# Designing a minibinder for an SRPBCC family protein

The target is an SRPBCC family protein from Bacteroidota.

Target sequence: MHYIQQIEGTLQQIFPLLCPNREKDWLDGWSYDMIYSKSGFAEANCVFSTSIHGRETTFWMVSRYEPDQGIIEFVRLTPKEMVVKISIRVHQENKGITPVEVTYIYTALAEEQEKYLKQQLAEDFRKSMEWWEKAMNYYLRTGEMLGR

Starting binder: GRRERRRLIRAMERLFRRFRRAAREYNELRRNGELTEADKERFSRFFERMVYDMERIAAALAELEREDEDDR

Computed backbone of the complex, before any changes:
């Protein structure tokens, strides 16, 4: 799944917001637990988790971290359900708008998830990307989190 | 194909079990204030290798998903 967001901000404003410790500032409902990091912050090879009560914990591994180039990549694992390879690139600003290129590659670990990938993923991914784009733009404009 | 995909999924599950065991040990030592500098280096190398290995398996699985899509 691939999406190009149009974000009203610079690389220096946008890239920090892609890190788990800053996503709580603009993405409603985001929380995480850092499991391993040398610095205590997002970096190459850091690992953190997200969870919803009563659901399997999802683990995130930062596989690439190049802030000067606007690149961050993750492997996201939900045991027995899904692996997602996530690539995000913040491109060069043009007239106050910065393209943020987002690629998610989903691999189902179970048959019921294979059905989801074929039938519903594309719609859910698009809605997620549109919400993320709207929420980040609202935060960059106002300094506040867009609810729901 | 499907057999290669299943083999990669099982390899991912094995790596993940090893990862979870190490993460529990690391966090127990950290929480109890027993994490030495040598422990930090040992766990750093372990987690860095685990992330590398998991990424390689995830990339291989992603390539198989592309091939299956193209073969339809």
């Amino acid at each position: 799944m691939h999406y190009i967001q149009q974000i009203e901000g610079t690389l220096q404003q946008i890239f920090p917001l892609l890190c788990p410790n800053r996503e709580k500032d603009w993405l409603d409902g985001w929380s995480y637990d850092m499991i391993y990091s040398k610095s205590g912050f997002a970096e190459a090879n850091c690992v953190f988790s997200t969870s919803i009560h009563g659901r399997e914990t999802t683990f995130w591994m930062v596989s690439r971290y190049e802030p000067d180039q606007g690149i961050i990549e993750f492997v996201r694992l939900t045991p027995k359900e899904m692996v997602v390879k996530i690539s995000i690139r913040v491109h060069q600003e043009n007239k106050g708008i910065t393209p943020v290129e987002v690629t998610y590659i989903y691999t189902a670990l179970a048959e019921e998830q294979e059905k989801y990938l074929k039938q519903q993923l594309a719609e859910d991914f698009r809605k997620s990307m549109e919400w993320w784009e709207k929420a980040m733009n609202y935060y960059l404009r106002t300094g506040e989190m867009l609810g729901r | 194909g499907r057999r290669e995909r299943r083999r990669l999924i099982r390899a991912m599950e094995r790596l993940f079990r090893r990862f979870r065991r190490a993460a529990r040990e690391y966090n127990e030592l950290r929480r109890n204030g027993e994490l030495t500098e040598a422990d930090k280096e040992r766990f750093s190398r372990f987690f860095e290798r685990m992330v590398y290995d998991m990424e390689r398996i995830a990339a291989a699985l992603a390539e198989l998903e592309r091939e299956d899509e193209d073969d339809r």

All structures and binding changes here are computed predictions, not measurements.

## Candidate 1: S44L/E65K

Binder S44 hydrogen-bonds to and packs against target Y36, while binder E65 grazes target Y106 and T107. Carrying S44L/E65K, the binder is predicted to bind less well than the parent sequence, the best design so far. No reliable pose emerges. Leucine may crowd Y36, but the charge reversal could also be responsible.

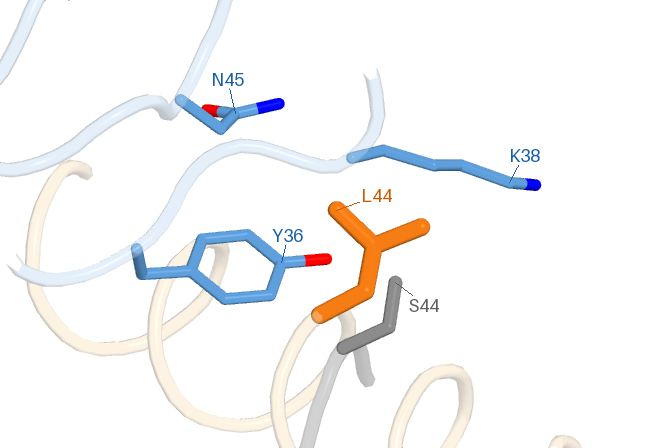
S44L beside target Y36, K38 and N45, with the old side chain gray, the new one orange and target residues blue. Each close-up shows one of several predicted models, with close polar atoms joined by dashes; a bond that most other predictions lack is treated as absent in the text.

## Candidate 2: N27Y/F47V/A62D

Binder N27 brushes target I35, and binder F47 and A62 rest on target Y36 and I105, respectively. Predicted binding by this variant trails that of the parent sequence. Its placement is uncertain. Valine may cover Y36 poorly, and aspartate is an unlikely partner for isoleucine.

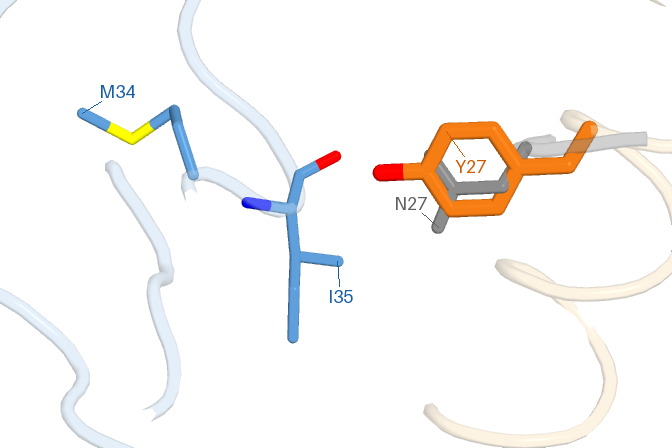
N27Y, overlaid on the parent's pose, with target M34 and I35.

## Candidate 3: M54F

Binder M54, in the second helix, packs against target M61. In the M54F variant, the modelled interaction is strengthened. The ring keeps M61 and reaches target L77, probably filling this hydrophobic patch more completely. Binder N27 gains a hydrogen bond to the target I35 backbone, while binder S44 loses its bond to Y36. M54F is carried forward.

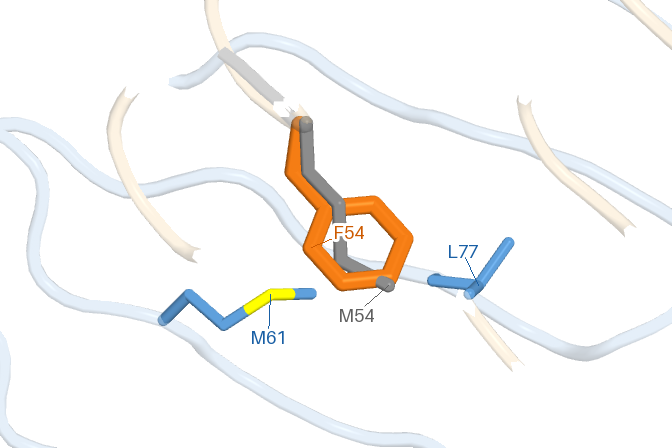
M54F with target M61 and L77.

## Candidate 4: A23I/E65Q

Binder A23, in the first helix, only skims target I35, and binder E65 now has no steady partner. The model output for A23I/E65Q is greatly improved binding. I23 packs against target I35 and F59, while Q65 lightly meets target Y106 and T107. Extra hydrophobic burial is a plausible cause, though removing the charge may also help. Both replacements join the parent sequence.

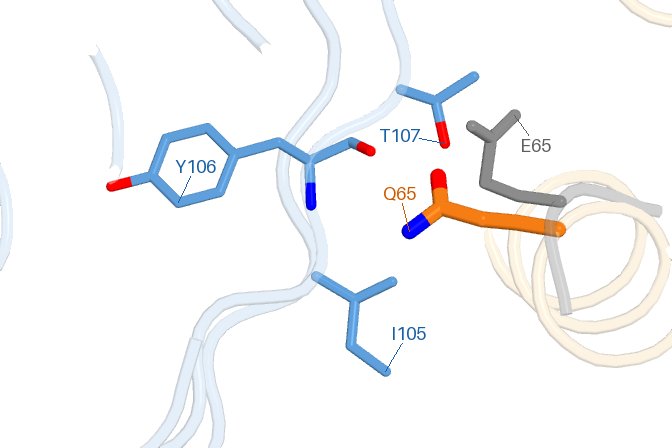
E65Q with target I105, Y106 and T107.

## Candidate 5: F19L

Binder F19 lies against target V47 and F59. Carrying F19L, the binder is predicted to be severely impaired in binding. L19 loses both partners and only grazes target M61. Hydrophobicity alone seems insufficient here, and the ring's reach and flat face probably matter.

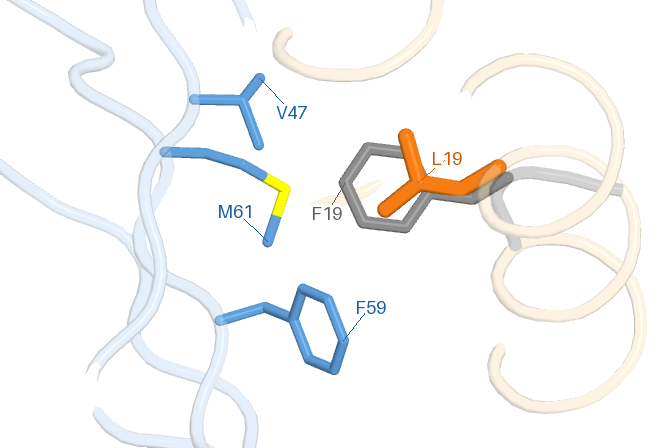
F19L with target V47, F59 and M61.

## Candidate 6: F43R/S44W/A59K

Binder F43 brushes target Y36, binder S44 hydrogen-bonds to target Y36 and K38 in the current parent, and binder A59 sits against target K85. Computed binding falls far behind that of the parent sequence. The model settles on no dependable arrangement. Tryptophan may be too bulky at 44, and lysine at 59 could repel K85.

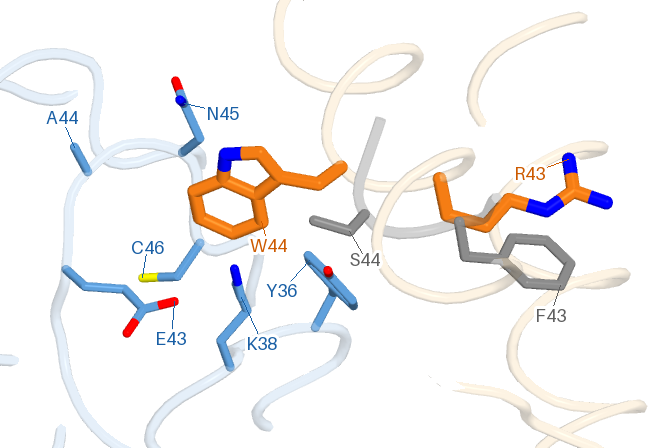
S44W and F43R with target Y36, K38, E43, A44, N45 and C46.

## Candidate 7: M12S/F54Y

Binder M12 packs against target V83 and L109, and binder F54 against target M61 and L77. In this variant, the predicted interaction is much weakened. S12 keeps only a glancing contact with L109. Y54 retains both partners, but neighboring binder V51, E55 and A58 lose some packing. Lost burial at 12, a hydroxyl in nonpolar surroundings at 54, or both could explain the drop.

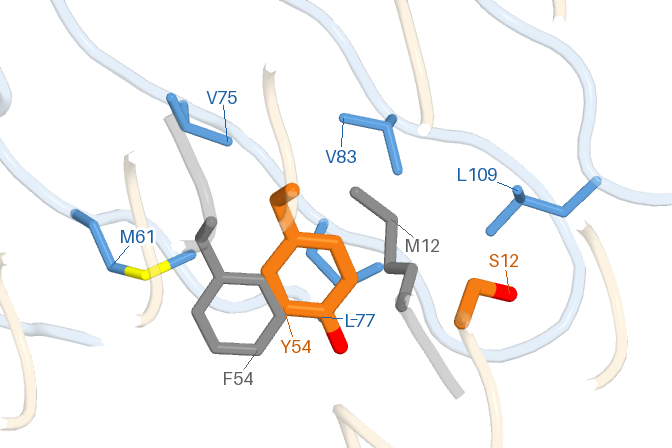
F54Y and M12S with target M61, V75, L77, V83 and L109.

## Candidate 8: A62D

Binder A62 lightly contacts target K85, I105 and T107. The model output for A62D is sharply impaired binding. No convincing complex forms. Despite the nearby lysine, a carboxylate probably pays too much for shedding water beside I105.

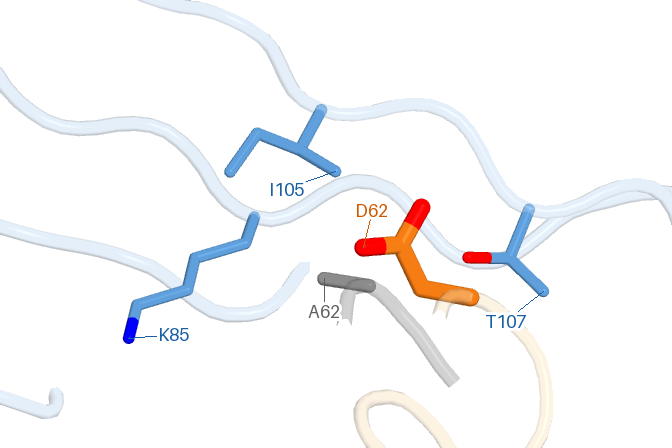
A62D with target K85, I105 and T107.

## Candidate 9: F16T

Binder F16 nestles against target F59, L77 and P79. Carrying F16T, the binder is expected to bind far less well than the parent sequence. Its pose becomes unreliable, suggesting that this particular sequence depends on the ring's coverage of the patch.

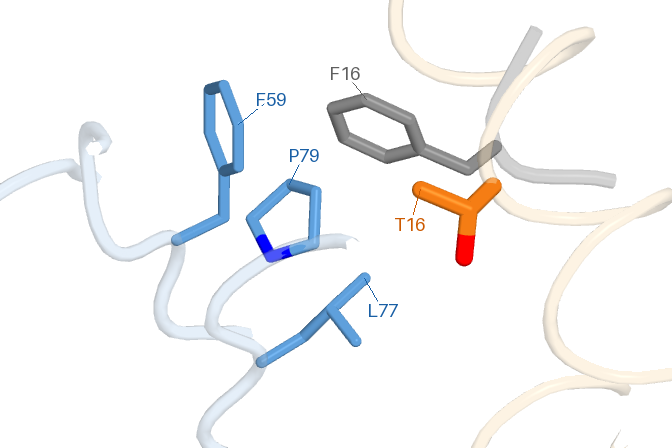
F16T with target F59, L77 and P79.

## Candidate 10: F54L

Binder F54 spans target M61 and L77. Predicted binding by the F54L variant lags far behind that of the parent sequence. The binder cannot be placed with confidence. Branched leucine may match neither the reach of phenylalanine nor the flexibility of the original methionine.

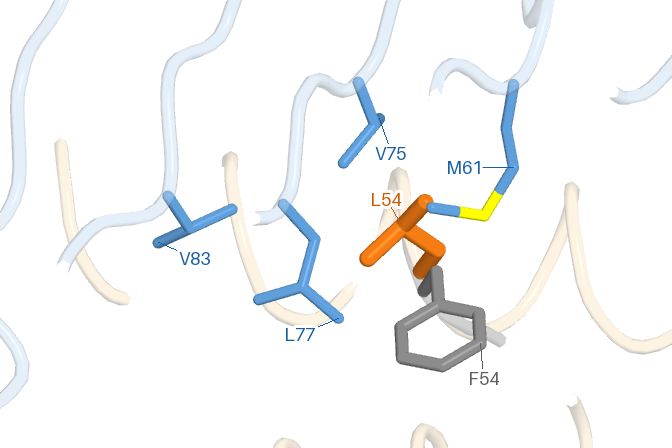
F54L, overlaid on the parent's pose, with target M61, V75, L77 and V83.

## Candidate 11: E13N/F16T/S44A

Binder E13 has no steady partner, binder F16 covers target F59, L77 and P79, and binder S44 hydrogen-bonds to target Y36 and K38. In this variant, the computed interaction is strengthened.

N13 grazes target K80, T16 holds L77 and P79, and A44 just meets Y36 and K38. Binder M12 extends to L77, while binder R20 packs against F59 and forms a salt bridge with target E56. These neighbors may compensate for the missing ring, although the contacts do not explain why F16T is so costly alone. All three replacements are kept.

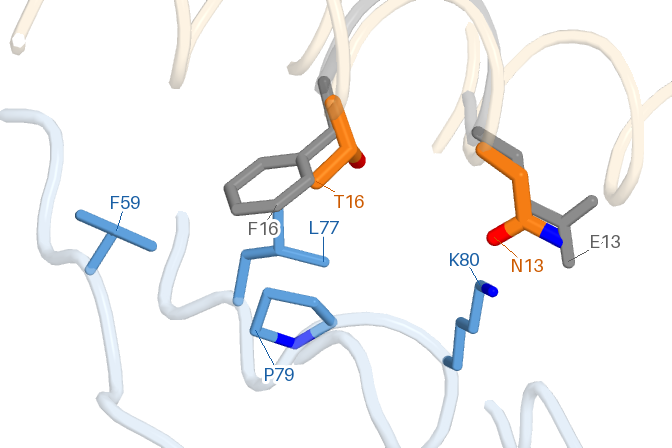
F16T and E13N with target F59, L77, P79 and K80.

## Candidate 12: D39L/E55D/A59D

Binder D39 makes no lasting contact. Binder E55 packs against target V75 and forms a salt bridge with target K85, which binder A59 also touches. The model output is essentially unaltered binding. L39 stays clear, D55 keeps its partners and adds target S63, and D59 also bridges to K85. Additional charge pairing may barely repay its desolvation cost. The parent sequence stays.

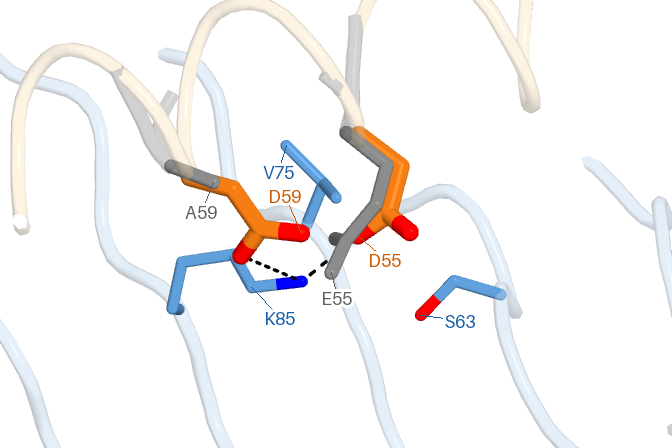
E55D and A59D with target S63, V75 and K85.

## Candidate 13: R42E/E55D/R72Q

Binder R42 has no steady partner, binder E55 meets target V75 and K85, and the binder's terminal R72 lies near the like-charged target K118. Carrying these replacements, the binder is about unchanged in predicted binding. D55 again adds target S63, while E42 and Q72 make no stable contact. Any relief of repulsion appears small or offset, and the set is not adopted.

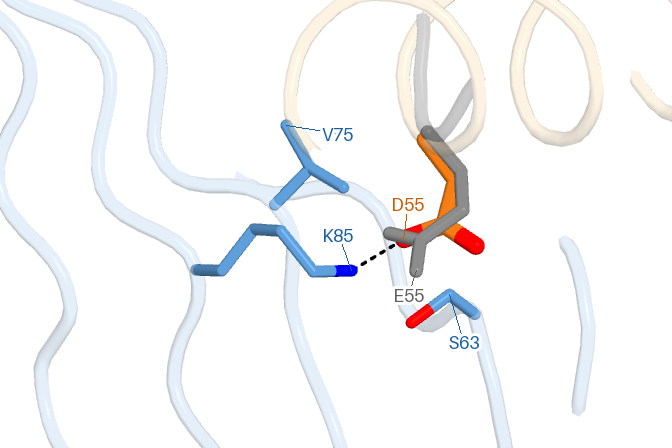
E55D with target S63, V75 and K85.

## Candidate 14: R5D/R20D/A58K

Binder R5 forms a salt bridge with target E114 and hydrogen-bonds to the target A108 backbone. Binder R20 engages target E56 and F59, and binder A58 lies against target K85. Modelled binding falls well below that of the parent sequence. No credible pose remains. Each replacement would bring like charges together, so any could contribute.

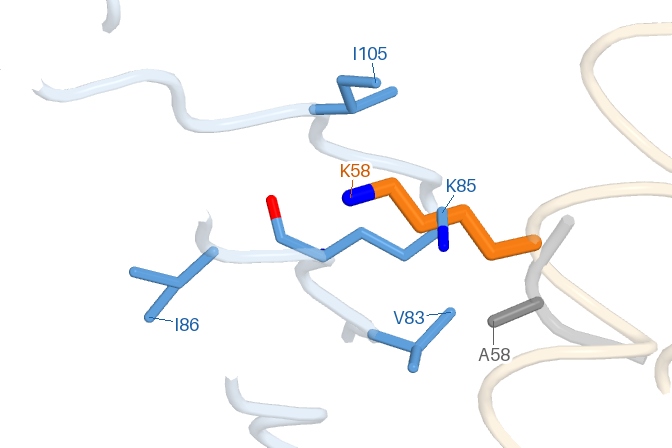
A58K, overlaid on the parent's pose, with target V83, K85, I86 and I105.

## Candidate 15: K40R/F54W/A58M

Binder K40 has no regular contact, binder F54 rests on target M61 and L77, and binder A58 on target K85. In this variant, the predicted interaction is greatly weakened. The binding geometry is unresolved. Enlarging both 54 and 58, a helical turn apart, may hold the helix away from the target's strands.

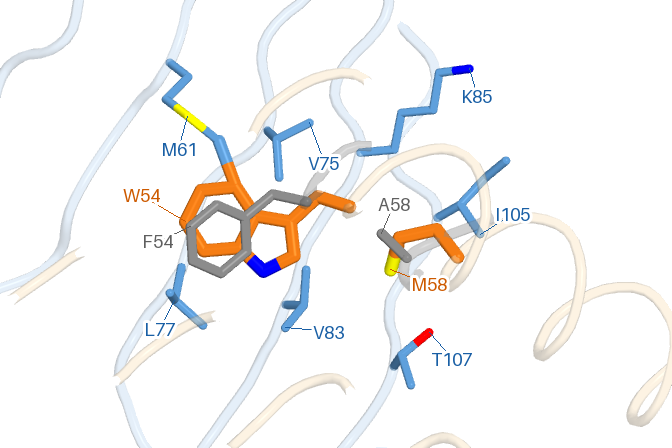
A58M and F54W with target M61, V75, L77, V83, K85, I105 and T107.

## Candidate 16: A62D

In the current parent sequence, binder A62 skims target I105 and T107. The model output for A62D is heavily impaired binding. Again no trustworthy pose appears, supporting the inference that this site has little tolerance for a carboxylate.

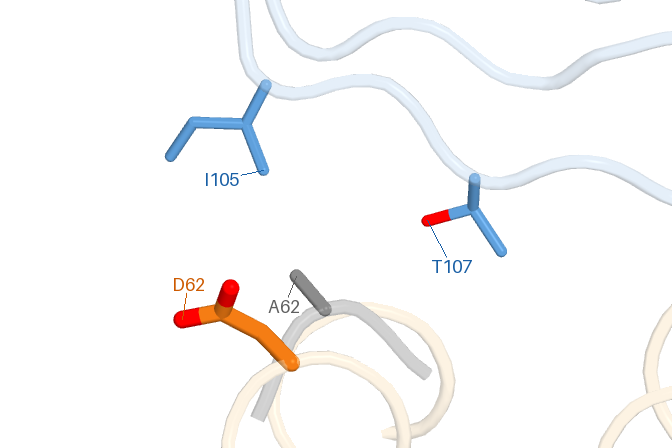
A62D with target I105 and T107.

## Candidate 17: N32S/E55D

Binder N32 has no steady partner, and binder E55 contacts target V75 and K85. Carrying N32S/E55D, the binder is predicted to bind much like the parent sequence. S32 remains unengaged, D55 adds target S63, and binder T16 slips off target L77. Either acid seems able to serve K85. The parent sequence is retained.

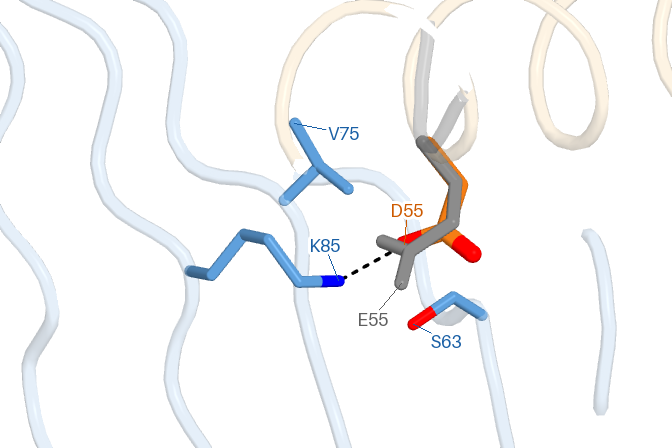
E55D with target S63, V75 and K85.

## Candidate 18: E55D/L64A/R72Q

Binder E55 meets target V75 and K85, binder L64 has no consistent contact, and binder R72 sits near target K118. Predicted binding by this variant surpasses that of the parent sequence.

D55 adds target S63, A64 stays unengaged, and Q72 brushes K118 without charge repulsion. Binder Q65 now packs against target T107 and hydrogen-bonds to the target A108 backbone, a bond binder R5 gives up. The helix end may settle more closely. L64A distinguishes this set from earlier ones but is never tested alone, so the credit stays with the trio, which is carried forward.

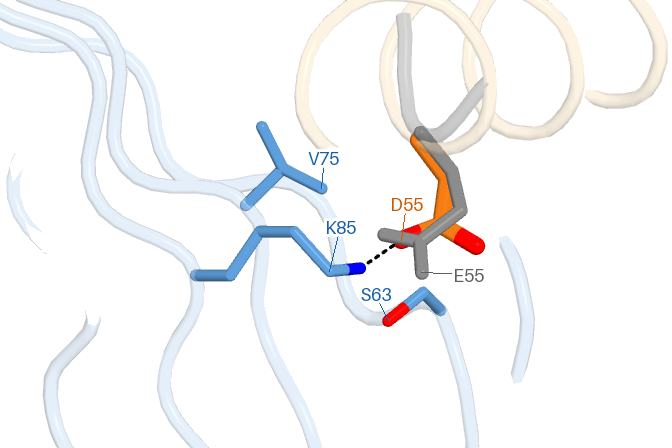
E55D with target S63, V75 and K85.

## Candidate 19: F54W/D55Y/L61F

Binder F54 covers target M61 and L77, binder D55 touches target S63 and V75 and pairs with target K85, and binder L61 rests on target T107. In this variant, the computed interaction is drastically weakened. The model cannot dock it reliably. Larger aromatic side chains probably overcrowd this face, and tyrosine cannot keep the salt bridge.

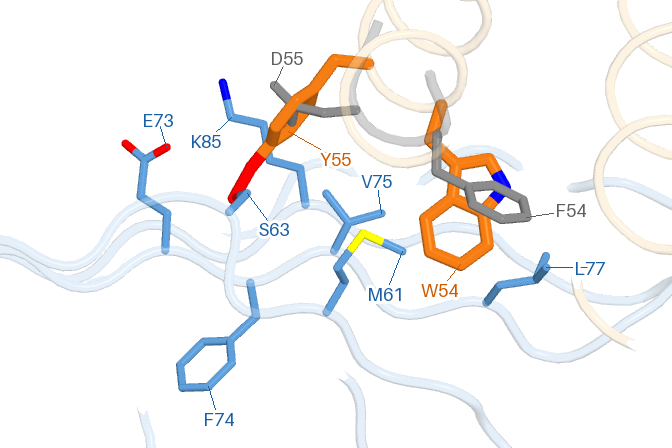
F54W and D55Y with target M61, S63, E73, F74, V75, L77 and K85.

## The resulting design

Candidate 18 is the best overall, carrying E13N/F16T/A23I/S44A/M54F/E55D/L64A/E65Q/R72Q. It has a confidently modelled interface and is predicted to bind far better than the starting binder.

Final binder: GRRERRRLIRAMNRLTRRFRRAIREYNELRRNGELTEADKERFARFFERMVYDFDRIAAALAEAQREDEDDQ

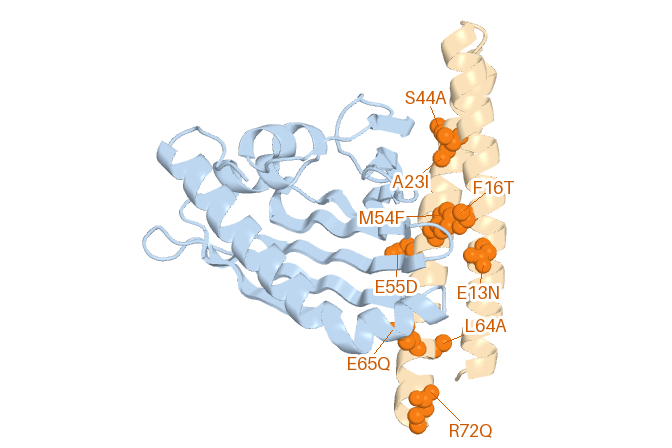
The final complex, with the target pale blue, the binder pale orange and side chains that differ from the start as orange spheres.

## What this target wants

The predictions favor a closely fitted hydrophobic center. Binder F19 covers target V47, F59 and M61, and binder F54 covers target M61 and L77. Leucine is a poor substitute at either position, and sets containing tyrosine or tryptophan at 54 also fare badly. Around this center, binder I9, M12, I23 and V51 add nonpolar packing, while binder Y26 and F47 meet target Y36. Threonine at binder position 16 is favored only alongside E13N/S44A.

At the edges, the favored designs match charges: binder R5 with target E114, binder R20 with target E56, and either acid at binder position 55 with target K85. Binder Q65 offers neutral hydrogen bonds to the backbone of target Y106 and A108.

The predictions also favor small side chains at binder positions 44, 58 and 62, although the evidence at 44 and 58 comes only from combined replacements. They argue against aspartate at 62 and, less directly, against lysine facing target K85, reversed salt bridges and added bulk along the second helix.